# Minibinder variants against a plant peptidylprolyl isomerase

Target, a land-plant peptidylprolyl isomerase: MGVEKQVIRPGNGPQPRPGQKVTVHCTGYGKNGDLSQKFWSTKDPGQQPFEFTIGKGSVIKGWDEGVLGMQLGEVARLRCSPDYAYGPSGFPAWGIQPNSVLDFEIEVLSAK

Starting minibinder, 63 residues: MSEEEEVWYRSLRTPVAMLLNGMLSDKEVEGILEMAREMAKKFPEFKDYVAEVFEEVKKKRAQ

This is the structural model for those sequences.
């Protein structure tokens, strides 16, 4: 339950602090209930790294809590239970069904 | 705010943040508007926030 992290590449900097603006690369998986199927990525052509204020409820709970546990430069796969992702609403435009478990592969690029 | 309300709120705020960064297609923007409408129906206390979301979409489309 919640968010589980599997480190792919360890970081070399501090963890972000609540209230900082964090910039990440992120790839989301779980389209149509399939954790191998990508629904969105900051690495897609025409996309860009995503910046958000961490620890302040600005994004889904899996990102707020998961990325707080990551170091600058770290790459990890975060597995988020539905209540830490898009819950009962889902997000049909991305093929996220209600009550989907989602994976996010996240790289922390900066925190300031 | 209840746990369910918070999940809906964050679920909408996340793609809205991407909208503000110019990262979404028209289909994804329509997805934001549909989620916002459902949220306002289910949780009347979010009507003001939903109105803000509609205004942000309107602003982005006018750019």
């Amino acid at each position: 339950m919640g968010v589980e992290k599997q480190v792919i590449r360890p970081g070399n900097g501090p963890q972000p602090r609540p209230g900082q603006k964090v910039t990440v690369h992120c790839t989301g998986y779980g389209k149509n209930g399939d954790l191998s199927q990508k629904f969105w990525s900051t690495k897609d052509p025409g996309q860009q790294p995503f910046e958000f204020t961490i620890g302040k409820g600005s994004v889904i709970k899996g990102w707020d809590e998961g990325v707080l546990g990551m170091q600058l430069g770290e790459v990890a796969r975060l597995r988020c239970s539905p209540d830490y992702a898009y819950g009962p609403s889902g997000f049909p435009a991305w093929g996220i069904q209600p009550n989907s478990v989602l994976d996010f592969e996240i790289e922390v690029l900066s925190a300031k | 705010m209840s746990e369910e309300e918070e999940v809906w709120y964050r679920s909408l705020r996340t793609p809205v943040a991407m909208l503000l960064n110019g990262m979404l297609s028209d289909k994804e923007v329509e997805g934001i508007l549909e989620m916002a409408r459902e949220m306002a129906k289910k949780f009347p206390e979010f009507k003001d926030y939903v109105a803000e979301v509609f205004e942000e979409v309107k602003k982005k489309r006018a750019q």

The site combined the target's aromatic W40, F50, W63, Y86, F91 and W94 with the loop at G57–I60 and the charged K61, D64 and D83. The binder met it with its first helix, the following loop and part of its second helix. All structures and binding effects here were computed, so experiments might disagree.

Each variant was compared with the parent, the best design up to that point. Residues cited below with numbers of 39 or higher are the target's, and the rest are the binder's.

## 1. R13K

R13, in the first helix, hydrogen-bonded to the target's G57 backbone and lay against S58. Lysine was predicted to be harmless, and the parent stayed. K13 made the same contacts, as might be expected of another long, positive side chain.

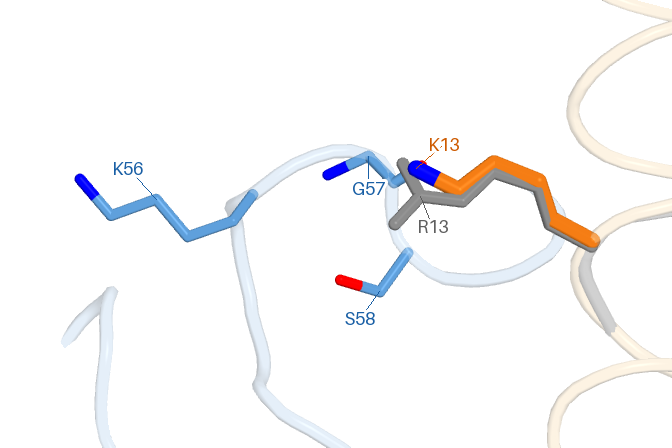
R13K near target K56, G57 and S58, with the old side chain gray, the new one orange and target residues blue. Here and below, any dashes link polar atoms that lie close in one sampled model; some don't hold up in repeat predictions, and the text doesn't count them.

## 2. M23S and E28I

Loop residue M23 rested on target Q48 and F50, with its backbone bonded to Q47. E28, in the second helix, touched and hydrogen-bonded to W94. Computed binding went down. S23 added a backbone bond to G46 but left Q48 and F50, while I28 traded the hydrogen bond for packing against F91, A93 and W94. Either loss could have been responsible.

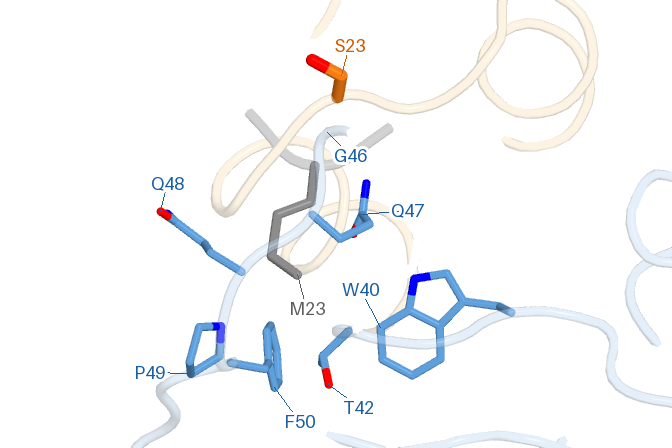
M23S among target G46, Q47, Q48 and F50.

## 3. R10H and R13V

R10, in the first helix, ran along target G57, V59, I60 and K61, bonded to the V59 backbone and formed a salt bridge with D64. R13 bonded to G57. The variant was a far poorer predicted binder. H10 reached only G57 and V59, and V13 only S58. The shorter side chains had lost all these polar links, a likely cause.

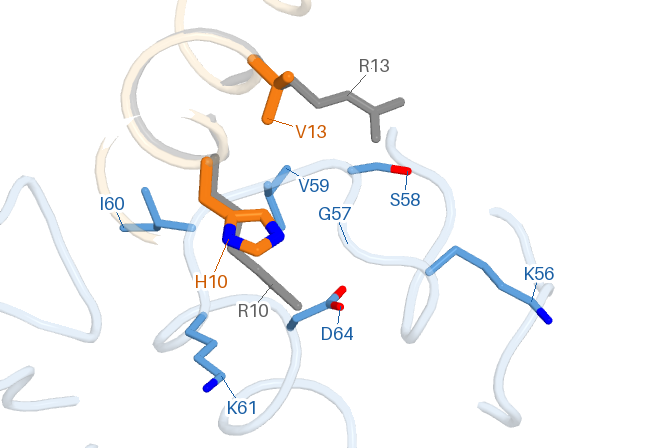
R10H and R13V beside target G57–K61 and D64.

## 4. S11R and M35L

S11, in the first helix, bonded to the target's A85 backbone and touched Y86. M35, in the second, lay on F91. Predicted binding was much weaker. The new residues kept those contacts, and R11 added a backbone bond to Y86, but V7 left D83, W8 left P88 and R13 lost its G57 bond. The bulky arginine may have displaced the helix, though it was not tested alone.

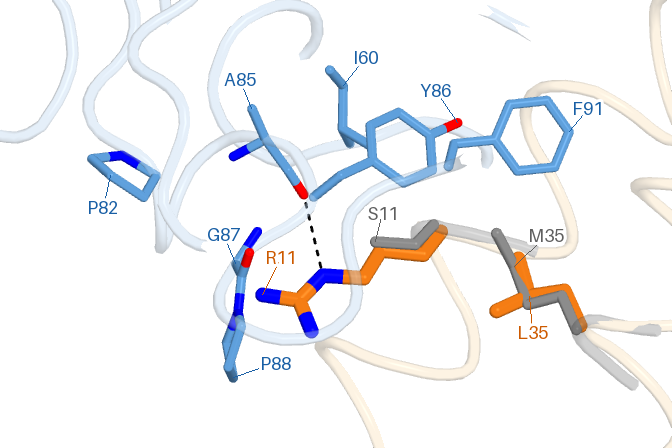
S11R and M35L near target A85, Y86, P88 and F91.

## 5. V7I and R10W

V7, early in the first helix, touched target D83, while R10 held the V59 backbone and D64. Computed binding fell sharply. I7 still met D83, and W10 covered the arginine's old surface without its hydrogen bond or salt bridge. T14 and M18 also came off W63. Aromatic bulk was apparently no substitute for those polar contacts.

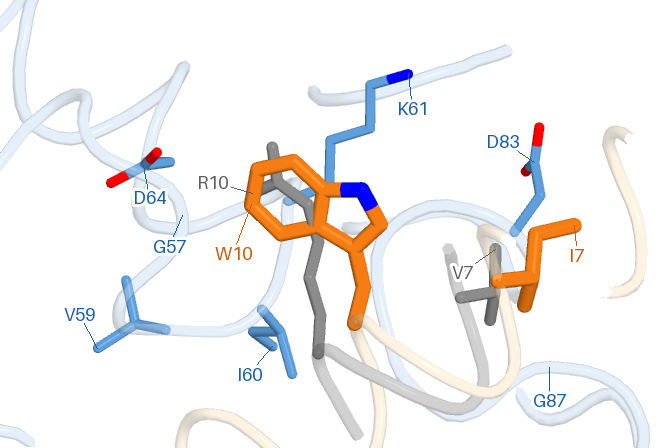
R10W and V7I with target V59, K61, D64 and D83.

## 6. R10Q and R13F

Both arginines bonded to the backbone of the target's G57–I60 loop, and R10 also paired with D64. Replacing them was predicted to be harmful. Q10 found new backbone partners in K61 and A85, and F13 spread over G57, S58 and V59. Neither could form a salt bridge, which may explain why the new contacts fell short.

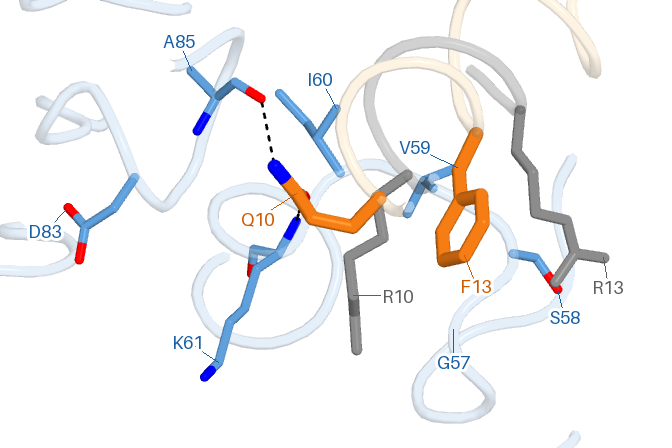
R10Q and R13F near target G57–K61 and A85.

## 7. M23N

M23 covered target Q48 and F50 from the binder's loop. Asparagine made a poorer predicted binder. Like serine earlier, it formed backbone bonds with G46 and Q47 but gave up the packing. This single mutation suggested that a nonpolar side chain here was worth more than an extra hydrogen bond.

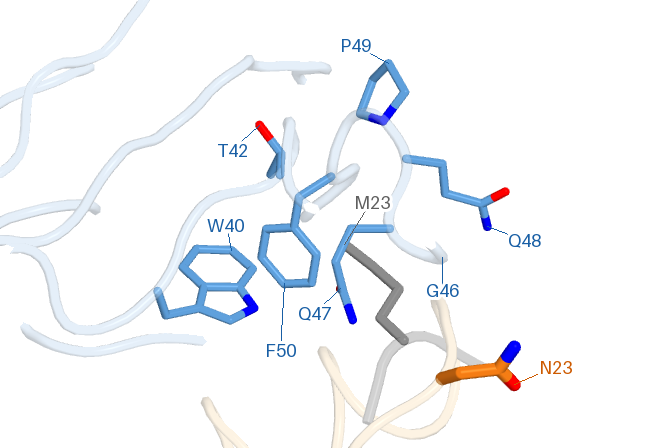
M23N among target G46, Q47, Q48 and F50.

## 8. R10K and M35Q

R10 bridged to target D64 and bonded to V59, while M35 leaned on F91. The pair weakened predicted binding. Q35 kept F91 and added bonds to S89 and the G90 backbone. K10, although positive, lost both of arginine's polar links, hinting that the reach and shape of the guanidinium group mattered as well as its charge.

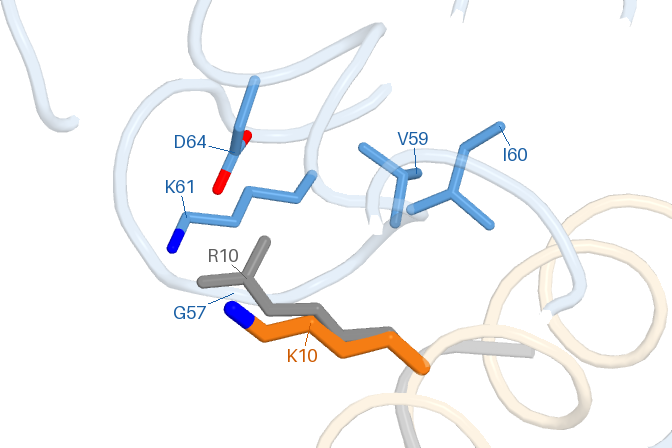
R10K beside target G57, V59 and D64.

## 9. S11M and T14F

S11 sat against target A85 and Y86. T14, midway along the first helix, nestled among V59, W63 and Y86 and bonded to the I60 backbone. Computed binding dropped steeply. M11 kept only Y86, and F14 reached F50 and W94 but lost Y86 and the I60 bond. V7 and W8 slipped off D83 and P88, suggesting that the larger residues crowded the helix out of place.

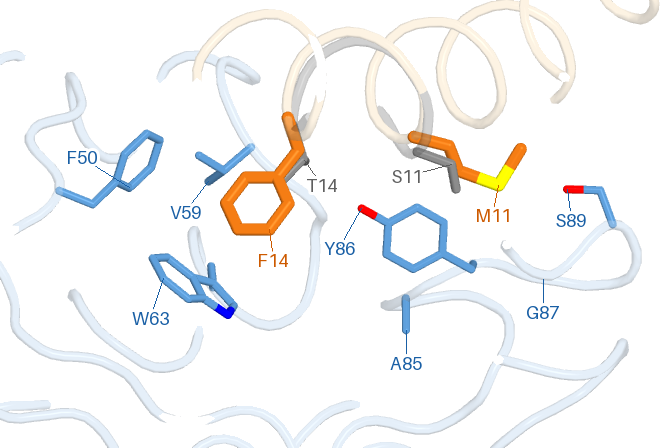
T14F and S11M among target F50, V59, W63 and Y86.

## 10. R13I and E28R

R13 hydrogen-bonded to the target's G57 backbone, and E28 to W94. Together the mutations were predicted to be very harmful. The model could not place this binder reliably, so there were no contacts to explain the result.

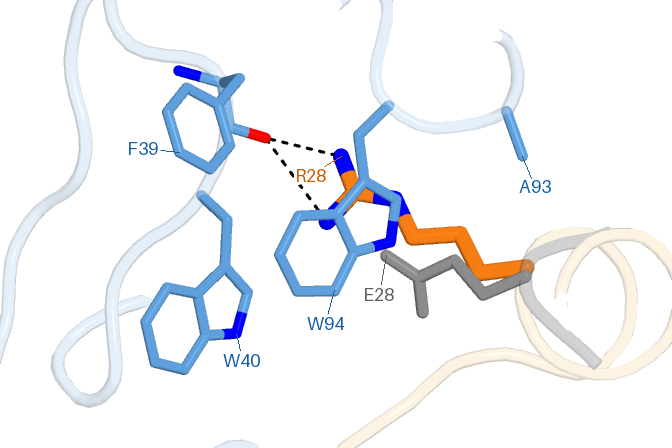
E28R near target W40, A93 and W94.

## 11. N21L and M23H

N21, at the end of the first helix, bonded through its backbone to target Q48, and M23 lay on Q48 and F50. Predicted binding was far weaker. L21 kept its bond and gained F50, but H23 only grazed G46 and Q47. Losing methionine's packing again seemed the likelier cause.

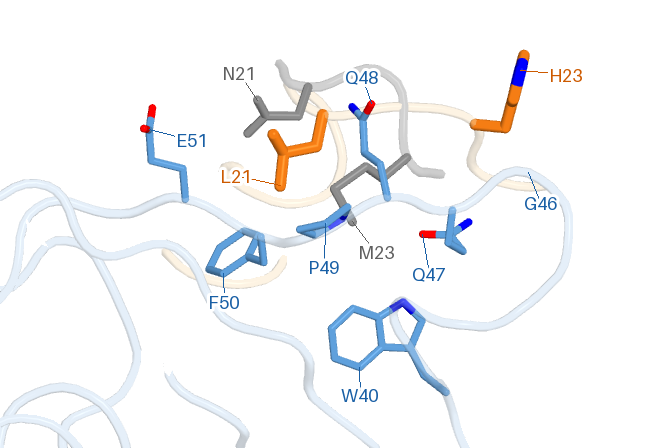
M23H and N21L near target G46–Q48 and F50.

## 12. S11A and A17V

S11 bonded to the target's A85 backbone and touched Y86, while A17, further along the helix, touched F50. The variant was a better predicted binder and became the parent. A11 stayed on Y86 and V17 on F50, although the A85 bond and R13's bond to G57 disappeared. Alanine's helix preference or valine's larger nonpolar surface may have helped, but the contacts did not show which.

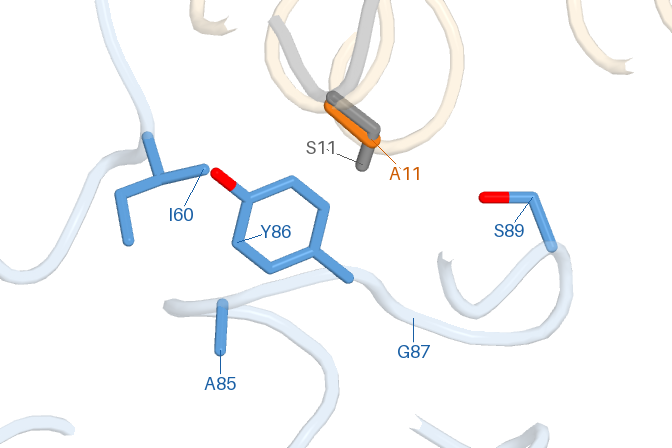
S11A beside target A85 and Y86.

## 13. P15L and E38R

P15, in the first helix, touched target F91. E38, in the second, had no lasting contact with the target. Computed binding went up, and both mutations were carried forward. L15 reached Y86, F91 and W94, and R38 bonded to the S89 backbone. Leucine probably filled the aromatic patch better and regularized the helix, but the gain could have come from either mutation.

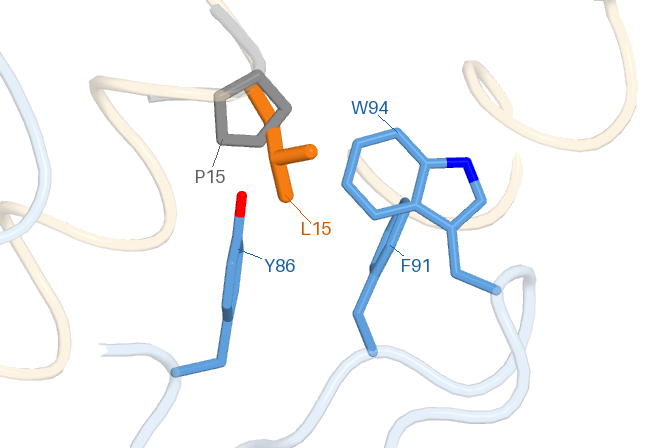
P15L against target Y86, F91 and W94.

## 14. V7I

V7 rested on target D83. Isoleucine left predicted binding essentially unchanged and was not kept. It made the same contact, which pointed to R10W as the main problem in variant 5, although the parent had since changed.

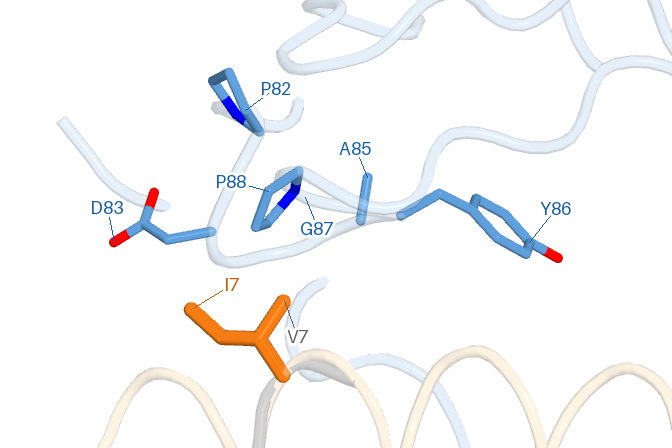
V7I near target P82, D83 and P88.

## 15. N21Q

N21 met the target only through its backbone bond to Q48. Glutamine was predicted to be helpful, making this variant the parent. Q21 kept that bond, lay against F50 and E51, and hydrogen-bonded to the E51 backbone. The extra methylene probably brought its amide within reach of that strand.

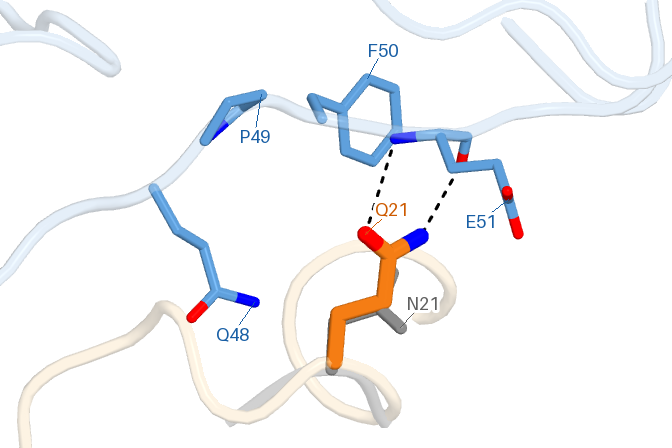
N21Q alongside target Q48, F50 and E51.

## 16. M18L and M23L

M18, in the first helix, sat among target W40, F50, W63 and W94, and M23 covered Q48 and F50. Computed binding held about level, so the parent remained. L18 lost W63 but kept the other rings, while L23 retained Q48 and F50 and added a backbone bond to W40. Leucine seemed to preserve enough nonpolar packing, unlike the polar replacements at position 23.

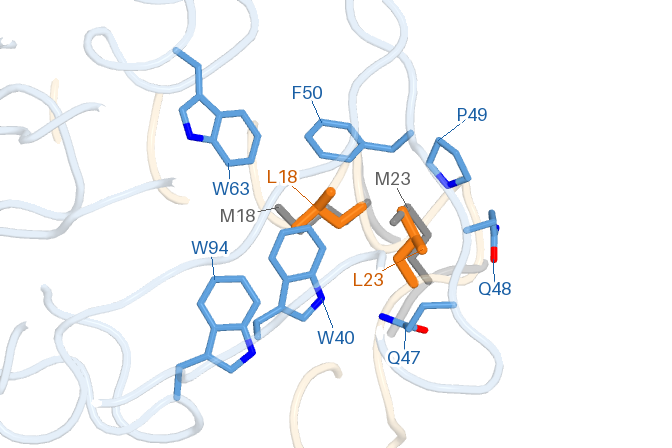
M23L and M18L among target W40, Q48, F50, W63 and W94.

## The final design

The best design was variant 15, carrying S11A, P15L, A17V, N21Q and E38R. It was a much better predicted binder than the start, with a confidently modelled interface.

Final sequence: MSEEEEVWYRALRTLVVMLLQGMLSDKEVEGILEMARRMAKKFPEFKDYVAEVFEEVKKKRAQ

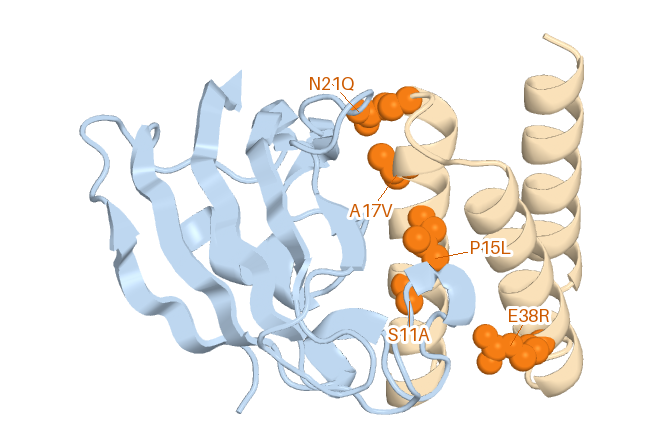
The final complex, with the target pale blue, the binder pale orange and the side chains that differ from the start as orange spheres.

## What the target wants

The predictions favored nonpolar side chains over the target's aromatic surface: L15 against Y86, F91 and W94, V17 on F50, and methionine or leucine at binder positions 18 and 23. Around these, they favored R10 for D64 and the V59 backbone, T14 for the I60 backbone, and Q21 for the E51 backbone. E28 on W94 and R38 on S89 were part of the best design, but their contributions were never isolated. Conservative swaps at 7 and 13 were tolerated.

The predictions argued against polar residues at 23, bulky ones at 11 and 14, and any of the tested replacements for R10, though most of that evidence came from paired mutations. Extra hydrogen bonds did not rescue variants that lost the packing at 23 or the salt bridge at 10.